# Mutating an antibody against a bacterial ABM domain protein

The binder covers a patch of a bacterial ABM domain-containing protein where a helix runs through a loop into a strand, with hydrophobic side chains lying between helix and strand.

Target: MAVFAIFTYEVKPGRLNDFMAKLGEAASPKFNSEIMPQSVRLFRNTVPGPDTDSLILVIEYADMAAYGARTAFENQNSEWKQLFSSQPDSPEILRSVQLLTEFTP

Starting antibody Fv: VH: QVQLVQSGAEVKKPGASVKVSCKGSGYTFTDYLIHWVRQAPGQRLEWIGEIISDTGETKYNQKFKGRVTLTVDISASTAYMELSSLRSEDTAVYYCARETLEEFVLKEIWGQGTLVTVSS VL: DVVMTQSPLSLPVTPGEPASISCRSSQSLVRYFGFSPLNWYLQKPGQSPQLLIYGASNRASGVPDRFSGSGSGTDFTLKISRVEAEDVGVYYCMQRKGITVTFGQGTKVEIK

Backbone model:
Amino acid sequence: MAVFAIFTYEVKPGRLNDFMAKLGEAASPKFNSEIMPQSVRLFRNTVPGPDTDSLILVIEYADMAAYGARTAFENQNSEWKQLFSSQPDSPEILRSVQLLTEFTP
Amino acid sequence: QVQLVQSGAEVKKPGASVKVSCKGSGYTFTDYLIHWVRQAPGQRLEWIGEIISDTGETKYNQKFKGRVTLTVDISASTAYMELSSLRSEDTAVYYCARETLEEFVLKEIWGQGTLVTVSS
Amino acid sequence: DVVMTQSPLSLPVTPGEPASISCRSSQSLVRYFGFSPLNWYLQKPGQSPQLLIYGASNRASGVPDRFSGSGSGTDFTLKISRVEAEDVGVYYCMQRKGITVTFGQGTKVEIK
């Protein structure tokens, strides 16, 4: 059963290009592991509301085991952790994380 | 000008080892991933492995694990590929390539290739 | 390992005519922001490989716009809208889904 990790980001004013550069570095083959996500997509919330203009990163994994294997790699990779560490000069603020499975009653 | 210059052609006997160098110039060596690819005469390109130039972290094609060692000398801006227990089927041109991916733009520079001939 | 299968393996062309090369992967390639880890290379006679297309569809710097790439999942295509004499050589697709990188067999393009 596919698992979807949903990251909701606020990007600081004027910092969109810096955030996109960070995502580009994260996509570098140097961060490949034996188990990879099925897809990584980025959305912008365009409907007026509390999350207007937020960026939504959606990561699809084949199953919960794939999610666990990839996140274990990320937690053990110091360069990866440095890239995503929250710092005063970070271009983004992570507002929420959700981990979802499709609901099939 | 960004360049990768490899060491010269080598002739080796079966069972020997070879060490090919790949010297970078015109860029900051430690910011890049270096991979090694070979091509036997008339054959497809074959990936050997890669090394992160600043940490020395390596990944290898399982086919070569145990026979190949990738290293870097940061002070010399040089990457090395050493292949041991050589066989005639290891006769190939060996390439190094530098790659970076910045803002989803891939930049890639290849060395000129190093012919390694293994013959009795 | 992900097996990459190219078709055709030999492609004689007339200058000015279009050309199309297919590449199929044995496993679906991961998709990053519309980017699939699928590259195309041209190796001209006696030269090192040169990058033509990355991310399945993005032309590398300095590559003429007659070259285009498309596809996703397991099926990918390189097109040359009008072949020129300088385009002869062997074309390779390459994948980087995970750790091990693999190349297709190559497609030899030559002027007939």
């Amino acid at each position: 059963m596919a698992v979807f990790a949903i990251f909701t980001y606020e990007v600081k004013p004027g910092r969109l290009n810096d955030f996109m550069a960070k995502l580009g570095e994260a996509a570098s083959p140097k961060f490949n592991s034996e188990i990879m996500p099925q897809s990584v997509r980025l959305f912008r919330n365009t409907v007026p509301g509390p999350d207007t203009d937020s960026l939504i990163l959606v990561i699809e994994y084949a199953d919960m085991a794939a999610y666990g294997a990839r996140t274990a790699f990320e937690n053990q990779n110091s360069e990866w952790k440095q890239l995503f560490s929250s710092q005063p000069d970070s271009p983004e603020i992570l507002r929420s994380v959700q981990l979802l499975t499709e609901f099939t009653p | 000008q960004v360049q990768l210059v490899q060491s010269g052609a080598e002739v080796k006997k079966p069972g020997a080892s070879v060490k090919v160098s790949c010297k970078g110039s015109g860029y900051t060596f430690t910011d890049y991933l270096i991979h090694w690819v070979r091509q036997a005469p008339g054959q497809r390109l074959e990936w050997i492995g890669e090394i992160i130039s600043d940490t020395g972290e390596t990944k290898y094609n399982q086919k070569f694990k145990g026979r190949v060692t990738l290293t870097v000398d940061i002070s010399a801006s040089t990457a090395y590929m050493e292949l041991s227990s050589l066989r005639s089927e290891d006769t190939a041109v060996y390439y190094c390539a530098r790659e970076t991916l910045e803002e989803f733009v891939l930049k890639e520079i290849w060395g000129q290739g190093t012919l390694v001939t293994v013959s009795s | 390992d992900v097996v990459m299968t190219q078709s055709p393996l030999s492609l004689p062309v007339t200058p000015g005519e279009p050309a199309s090369i297919s590449c199929r992967s044995s496993q679906s390639l991961v998709r990053y922001f519309g980017f699939s880890p699928l590259n195309w290379y041209l190796q001209k006679p006696g030269q090192s490989p040169q990058l033509l297309i990355y991310g399945a569809s993005n032309r590398a710097s300095g590559v003429p716009d007659r070259f285009s790439g498309s596809g996703s999942g397991t099926d990918f295509t390189l097109k040359i809208s009008r072949v020129e004499a300088e385009d002869v050589g062997v074309y390779y697709c390459m994948q980087r889904k995970g750790i091990t990188v693999t190349f297709g067999q190559g497609t030899k393009v030559e002027i007939k």

Structures and binding outcomes here are all predictions from modelling, not measurements. H: and L: mark the antibody's heavy and light chains, each numbered sequentially; unprefixed residues belong to the target. Each mutant is compared with its parent, the best design so far.

## H:Leu101Lys

Can lysine replace H:Leu101, which rests against Ala27 and Ser28 from CDR-H3?

Predicted binding is far weaker, and no reliable pose emerges. A charge is probably hard to accommodate against the end of the helix.

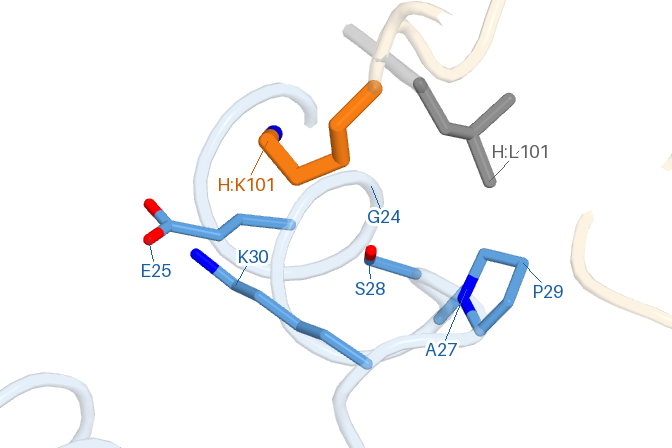
H:Leu101Lys near Ala27 and Ser28, with the old side chain gray, the new one orange and target residues blue. In every panel, a dashed line is a polar contact in that particular model; a bond that most other predictions lack is treated as absent in the text.

## H:Lys59Trp

In CDR-H2, H:Lys59 hydrogen-bonds to the backbone of Lys30 and Asn32. What does tryptophan do here?

It scores below the parent. The ring only grazes Lys30, and the lost hydrogen bonds likely outweigh a new contact between H:Leu33 and Pro29.

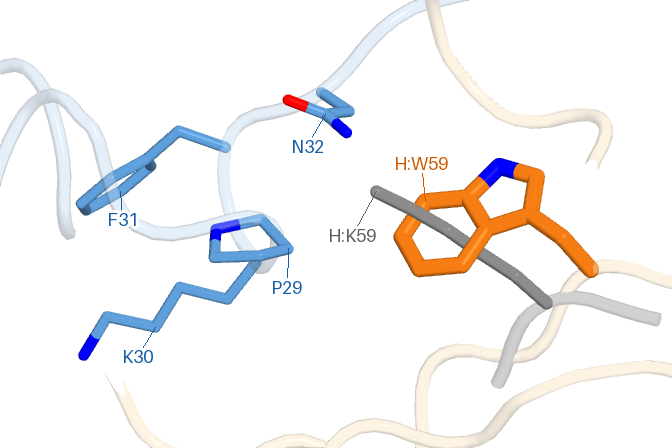
H:Lys59Trp beside Lys30 and Asn32.

## L:Arg31Leu and L:Arg96Ile

L:Arg31 in CDR-L1 pairs its backbone with Gln38 and Val40 and touches Ser39. L:Arg96 in CDR-L3 contacts Pro29 and bonds through its backbone to Asn32. What if both become hydrophobic?

Predicted affinity is much lower, with no dependable pose. These sites may prefer polar side chains, though either mutation could be responsible.

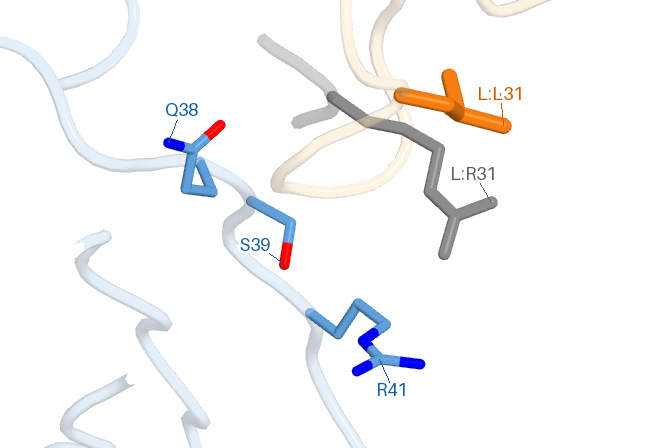
L:Arg31Leu laid onto the parent's pose, by Gln38, Ser39 and Arg41.

## L:Phe33Glu and L:Ile99Leu

L:Phe33 sits among Leu23, Val40, Arg41, Leu42 and Leu57, its backbone bonded to Val40, while L:Ile99 meets Ser33 and Glu34. How do glutamate and leucine fare?

The mutant scores far below the parent and cannot be placed confidently. Burying a carboxylate among leucines is the likelier cause, but it is not tested alone.

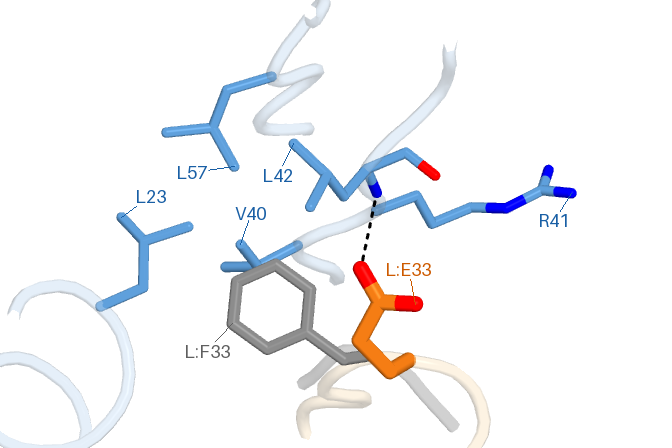
L:Phe33Glu among Leu23, Val40, Leu42 and Leu57.

## L:Phe33Tyr and L:Ile99Phe

What about tyrosine in that hydrophobic cluster, with phenylalanine replacing the isoleucine against Ser33 and Glu34?

The pair is predicted to diminish binding. Tyrosine keeps the Val40 bond but loses Leu23 and Arg41, phenylalanine loses Glu34, and H:Lys59 gives up its bond to Lys30. Extra bulk at either site may disturb the fit.

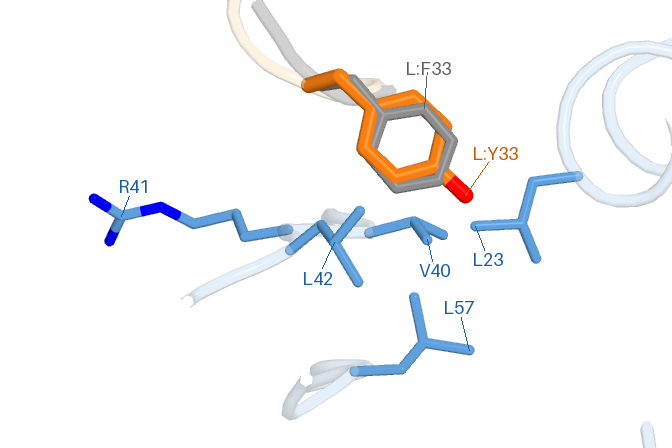
L:Phe33Tyr with Leu23, Val40 and Leu42.

## H:Leu101Ser, L:Phe33Trp and L:Lys97Trp

H:Leu101 touches Ala27 and Ser28, L:Phe33 occupies the cluster, and L:Lys97 just brushes Asn32 and Met36. Can they become serine and two tryptophans?

Predicted binding is much weaker, and the pose is uncertain. Lost leucine packing or crowding by the large rings could explain it.

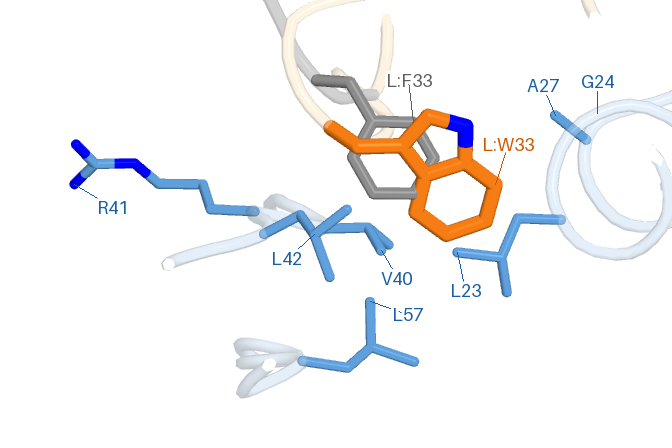
L:Phe33Trp near Leu23, Ala27 and Val40.

## L:Arg31Asn

L:Arg31 pairs with the target strand but lies near the like-charged Arg41. What happens with neutral asparagine?

This mutation alone is predicted to diminish binding sharply, leaving no trustworthy pose. The contacts do not explain why, since asparagine could make the same backbone bonds. Perhaps a long, positive side chain supports the loop's shape.

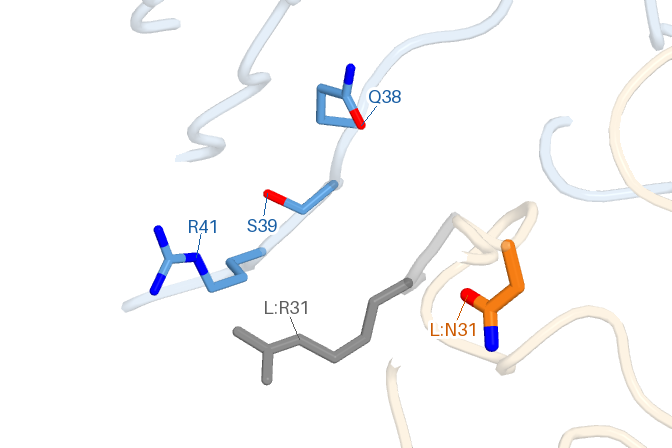
L:Arg31Asn laid onto the parent's pose, near Gln38, Ser39 and Arg41.

## H:Phe104Ser, L:Val30Met and L:Phe33Tyr

H:Phe104 covers Met20, Leu23 and Gly24 on the helix, L:Val30 touches Pro37, and L:Phe33 lies in the cluster. What follows from serine, methionine and tyrosine?

The mutant scores far below the parent, without a settled pose. Removing the ring from the helix plausibly contributes, although tyrosine also appears in an earlier lower-scoring mutant.

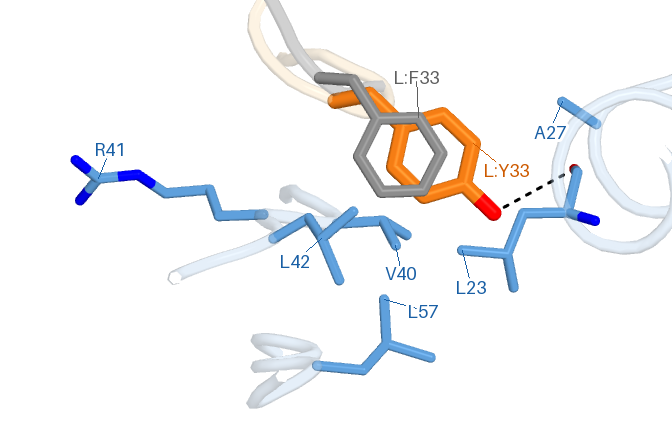
L:Phe33Tyr beside Leu23, Ala27 and Leu42.

## L:Tyr32Val and L:Phe33Leu

L:Tyr32 contacts Ala27, Met36 and Val40, next to L:Phe33 in the cluster. Can both rings give way to smaller aliphatic side chains?

Predicted affinity is about unchanged, and the parent stays. Valine retains only Val40, while leucine keeps the backbone bond and every packing partner but Leu57. Hydrophobic character may matter more here than aromaticity.

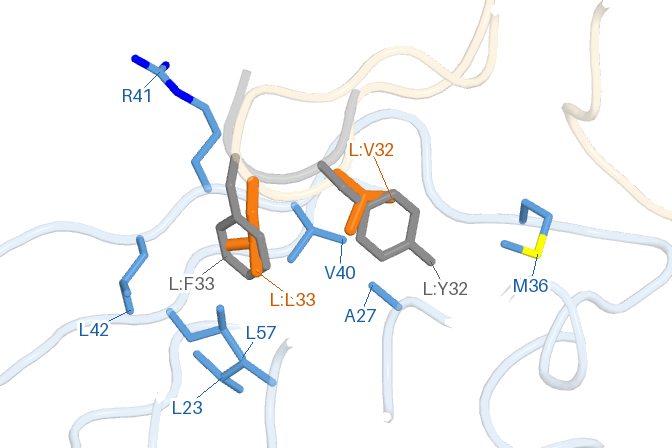
L:Tyr32Val and L:Phe33Leu with Leu23, Met36 and Val40.

## L:Lys97Val

L:Lys97 makes only glancing contact with Asn32 and Met36. Does valine make a difference?

Predicted binding is weaker. Valine brushes the same residues, but L:Tyr32 loses Ala27, which suggests an indirect effect on the neighbouring loop.

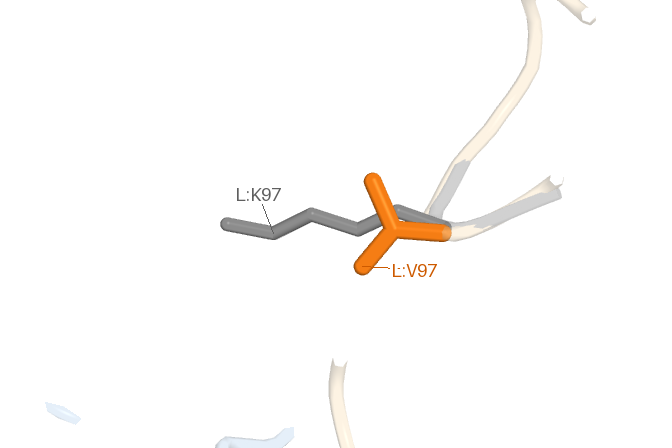
L:Lys97Val, with no target residue close enough to draw.

## H:Glu103Ile and L:Arg31Lys

H:Glu103 lies against Ala21, and L:Arg31 pairs with Gln38 and Val40. How do isoleucine and lysine compare?

They are predicted to boost binding, and this mutant becomes the parent. H:Ile103 touches Ala27 and forms a backbone hydrogen bond with Gly24, while L:Lys31 preserves the strand pairing without the close approach to Arg41. Nearby, H:Leu101 shifts from Ser28 to Lys30, H:Glu102 gains Gly24, and H:Phe104 loses Leu23. Better seating on the helix, less repulsion, or both may account for the gain.

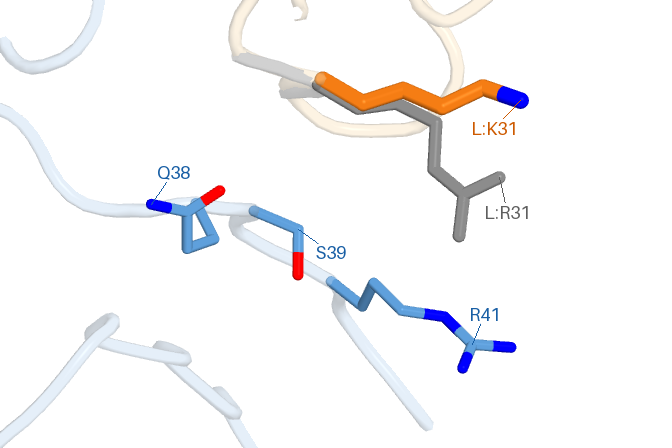
L:Arg31Lys beside Gln38, Ser39 and Arg41.

## H:Glu99Trp, L:Lys31Tyr and L:Phe33Arg

H:Glu99 scarcely reaches Pro29, L:Lys31 pairs with the strand, and L:Phe33 fills the cluster. What do tryptophan, tyrosine and arginine bring?

Predicted affinity is far lower, and no convincing pose is found. A charge in the cluster is one suspect, and losing the lysine another.

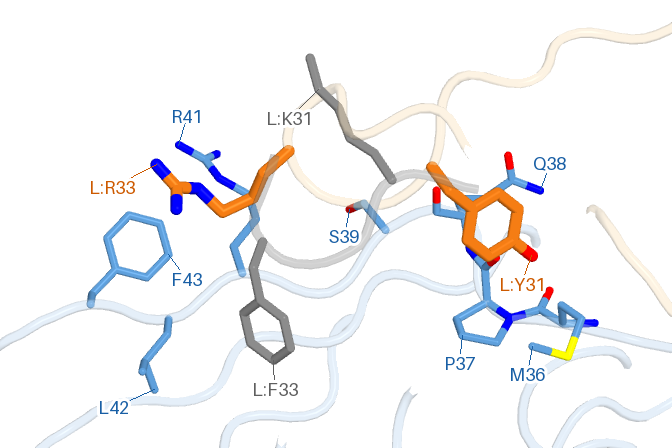
L:Lys31Tyr and L:Phe33Arg laid onto the parent's pose, near Gln38, Arg41 and Leu42.

## H:Glu57Pro, H:Phe104Gly and L:Phe33Ile

H:Glu57 sits near the like-charged Glu79, H:Phe104 covers Met20 and Gly24, and L:Phe33 contacts the cluster. Are proline, glycine and isoleucine suitable?

This mutant scores far below the parent, its placement unresolved. Any relief of repulsion is probably outweighed by lost packing or by changes in loop shape from proline and glycine.

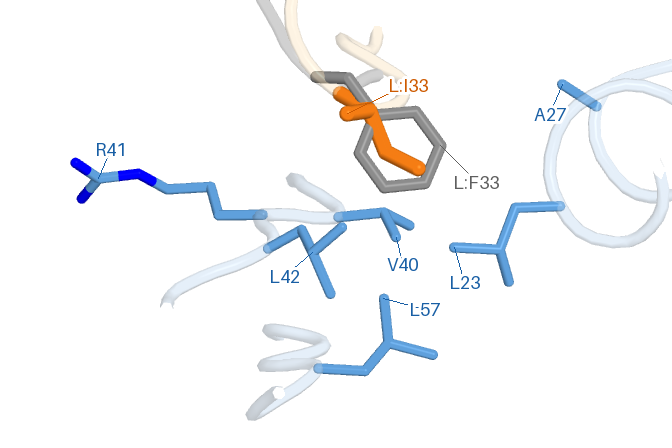
L:Phe33Ile among Leu23, Val40 and Leu57.

## L:Val30Ala

L:Val30 now touches Pro37 and Gln38. What comes of trimming it to alanine?

Predicted binding is stronger, so the mutation is carried forward. Alanine keeps only Gln38, but L:Tyr32, while leaving Ala27, gains Pro37 and Ser39 and a hydrogen bond to the Pro37 backbone. The smaller residue seems to let the tyrosine settle against the start of the strand.

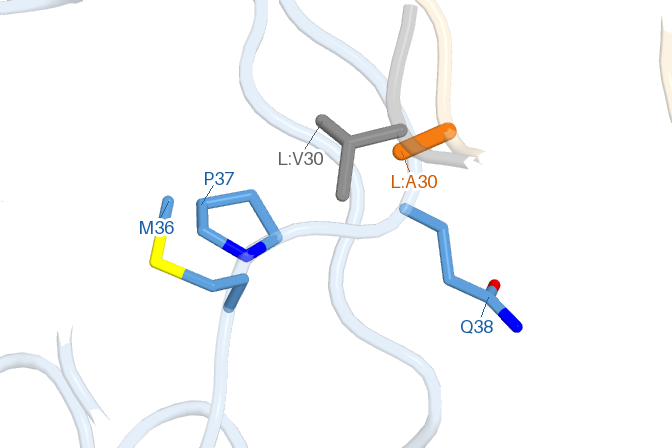
L:Val30Ala next to Met36, Pro37 and Gln38.

## H:Thr100Ser, H:Glu102Asn and H:Leu106Gln

Of these CDR-H3 residues, only H:Glu102 has a steady target contact, at Gly24. What is the effect of serine, asparagine and glutamine?

The trio scores above the parent and replaces it. H:Asn102 stays on Gly24, H:Ser100 grazes Pro29, and H:Gln106 makes no lasting contact. H:Phe104 regains Leu23 and H:Leu33 meets Pro29, so the loop may sit better, though no single mutation can be credited.

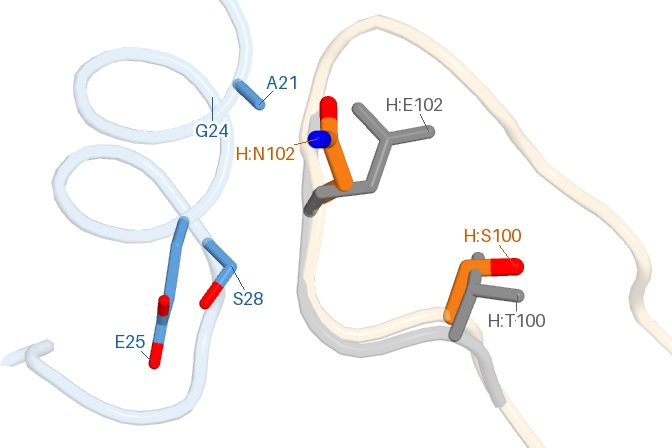
H:Glu102Asn and H:Thr100Ser with Gly24, Glu25 and Ser28.

## L:Phe33Leu and L:Arg96Lys

L:Phe33 now contacts Leu23, Ala27, Val40, Leu42 and Leu57, and L:Arg96 rests on Pro29. How do two conservative replacements fare?

Predicted affinity is much lower. Leucine loses Ala27 and Leu57 while gaining Arg41, and lysine trades Pro29 for a backbone bond to Asn32. Despite new bonds to the helix, L:Lys31 loses its pairing with Gln38 and L:Tyr32 loses Met36. Leucine is tolerated alongside L:Tyr32Val in an earlier parent, so the cause may be the lysine or the changed surroundings.

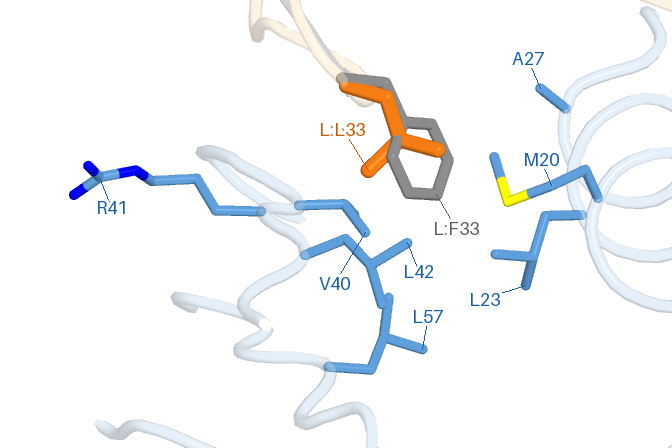
L:Phe33Leu with Leu23, Ala27, Val40 and Leu57.

## H:Asn102Thr and L:Phe35Leu

H:Asn102 touches Gly24, whereas L:Phe35 has no persistent target contact. Do threonine and leucine change anything?

Predicted binding is about the same, and the parent is kept. Threonine still meets Gly24 and leucine stays off the target. H:Ile103 loses its packing against Gly24 and H:Phe104 loses Leu23, apparently at little cost.

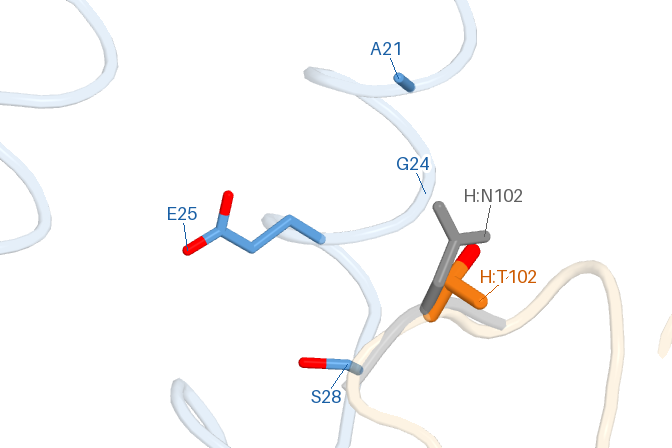
H:Asn102Thr near Ala21, Gly24 and Glu25.

## The resulting design and what the target wants

The best design carries H:Thr100Ser, H:Glu102Asn, H:Glu103Ile, H:Leu106Gln, L:Val30Ala and L:Arg31Lys. Its predicted binding is far stronger than the starting antibody's, and its interface is modelled with confidence.

Final sequence: VH: QVQLVQSGAEVKKPGASVKVSCKGSGYTFTDYLIHWVRQAPGQRLEWIGEIISDTGETKYNQKFKGRVTLTVDISASTAYMELSSLRSEDTAVYYCARESLNIFVQKEIWGQGTLVTVSS VL: DVVMTQSPLSLPVTPGEPASISCRSSQSLAKYFGFSPLNWYLQKPGQSPQLLIYGASNRASGVPDRFSGSGSGTDFTLKISRVEAEDVGVYYCMQRKGITVTFGQGTKVEIK

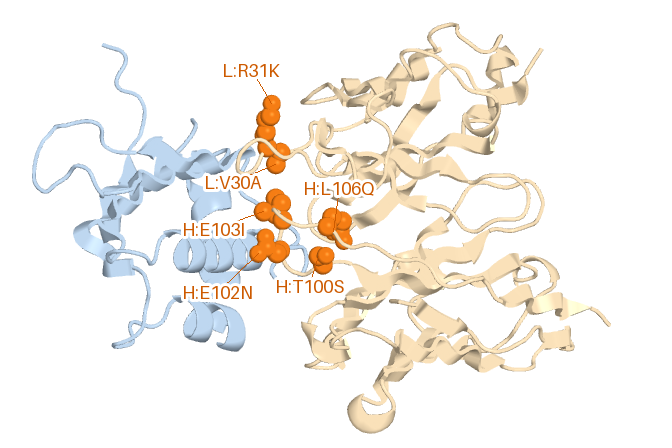
The final complex, with the target pale blue, the binder pale orange and the mutated side chains as orange spheres.

Along the strand, the predictions favor a CDR-L1 whose backbone pairs with Gln38 and Val40. That goes with a small residue at L:30, lysine or arginine at L:31, and phenylalanine at L:33 reaching Leu23, Leu42 and Leu57. L:Tyr32 adds packing and a bond to Pro37.

On the helix, they favor hydrophobic H:Ile103 and H:Phe104 beside a neutral polar residue at H:102, though this evidence comes from combined mutations. Over the target loop, they favor keeping nonpolar H:Leu101 and the hydrogen-bond donor H:Lys59, and more tentatively L:Arg96 and L:Ile99.

The changes to avoid, on these predictions, are lysine at H:101, asparagine at L:31, tryptophan at H:59 and valine at L:97, a position that matters despite its faint contact. Charged or enlarged side chains at L:33 and very small ones at H:104 also look risky, as every combination containing them scores below its parent.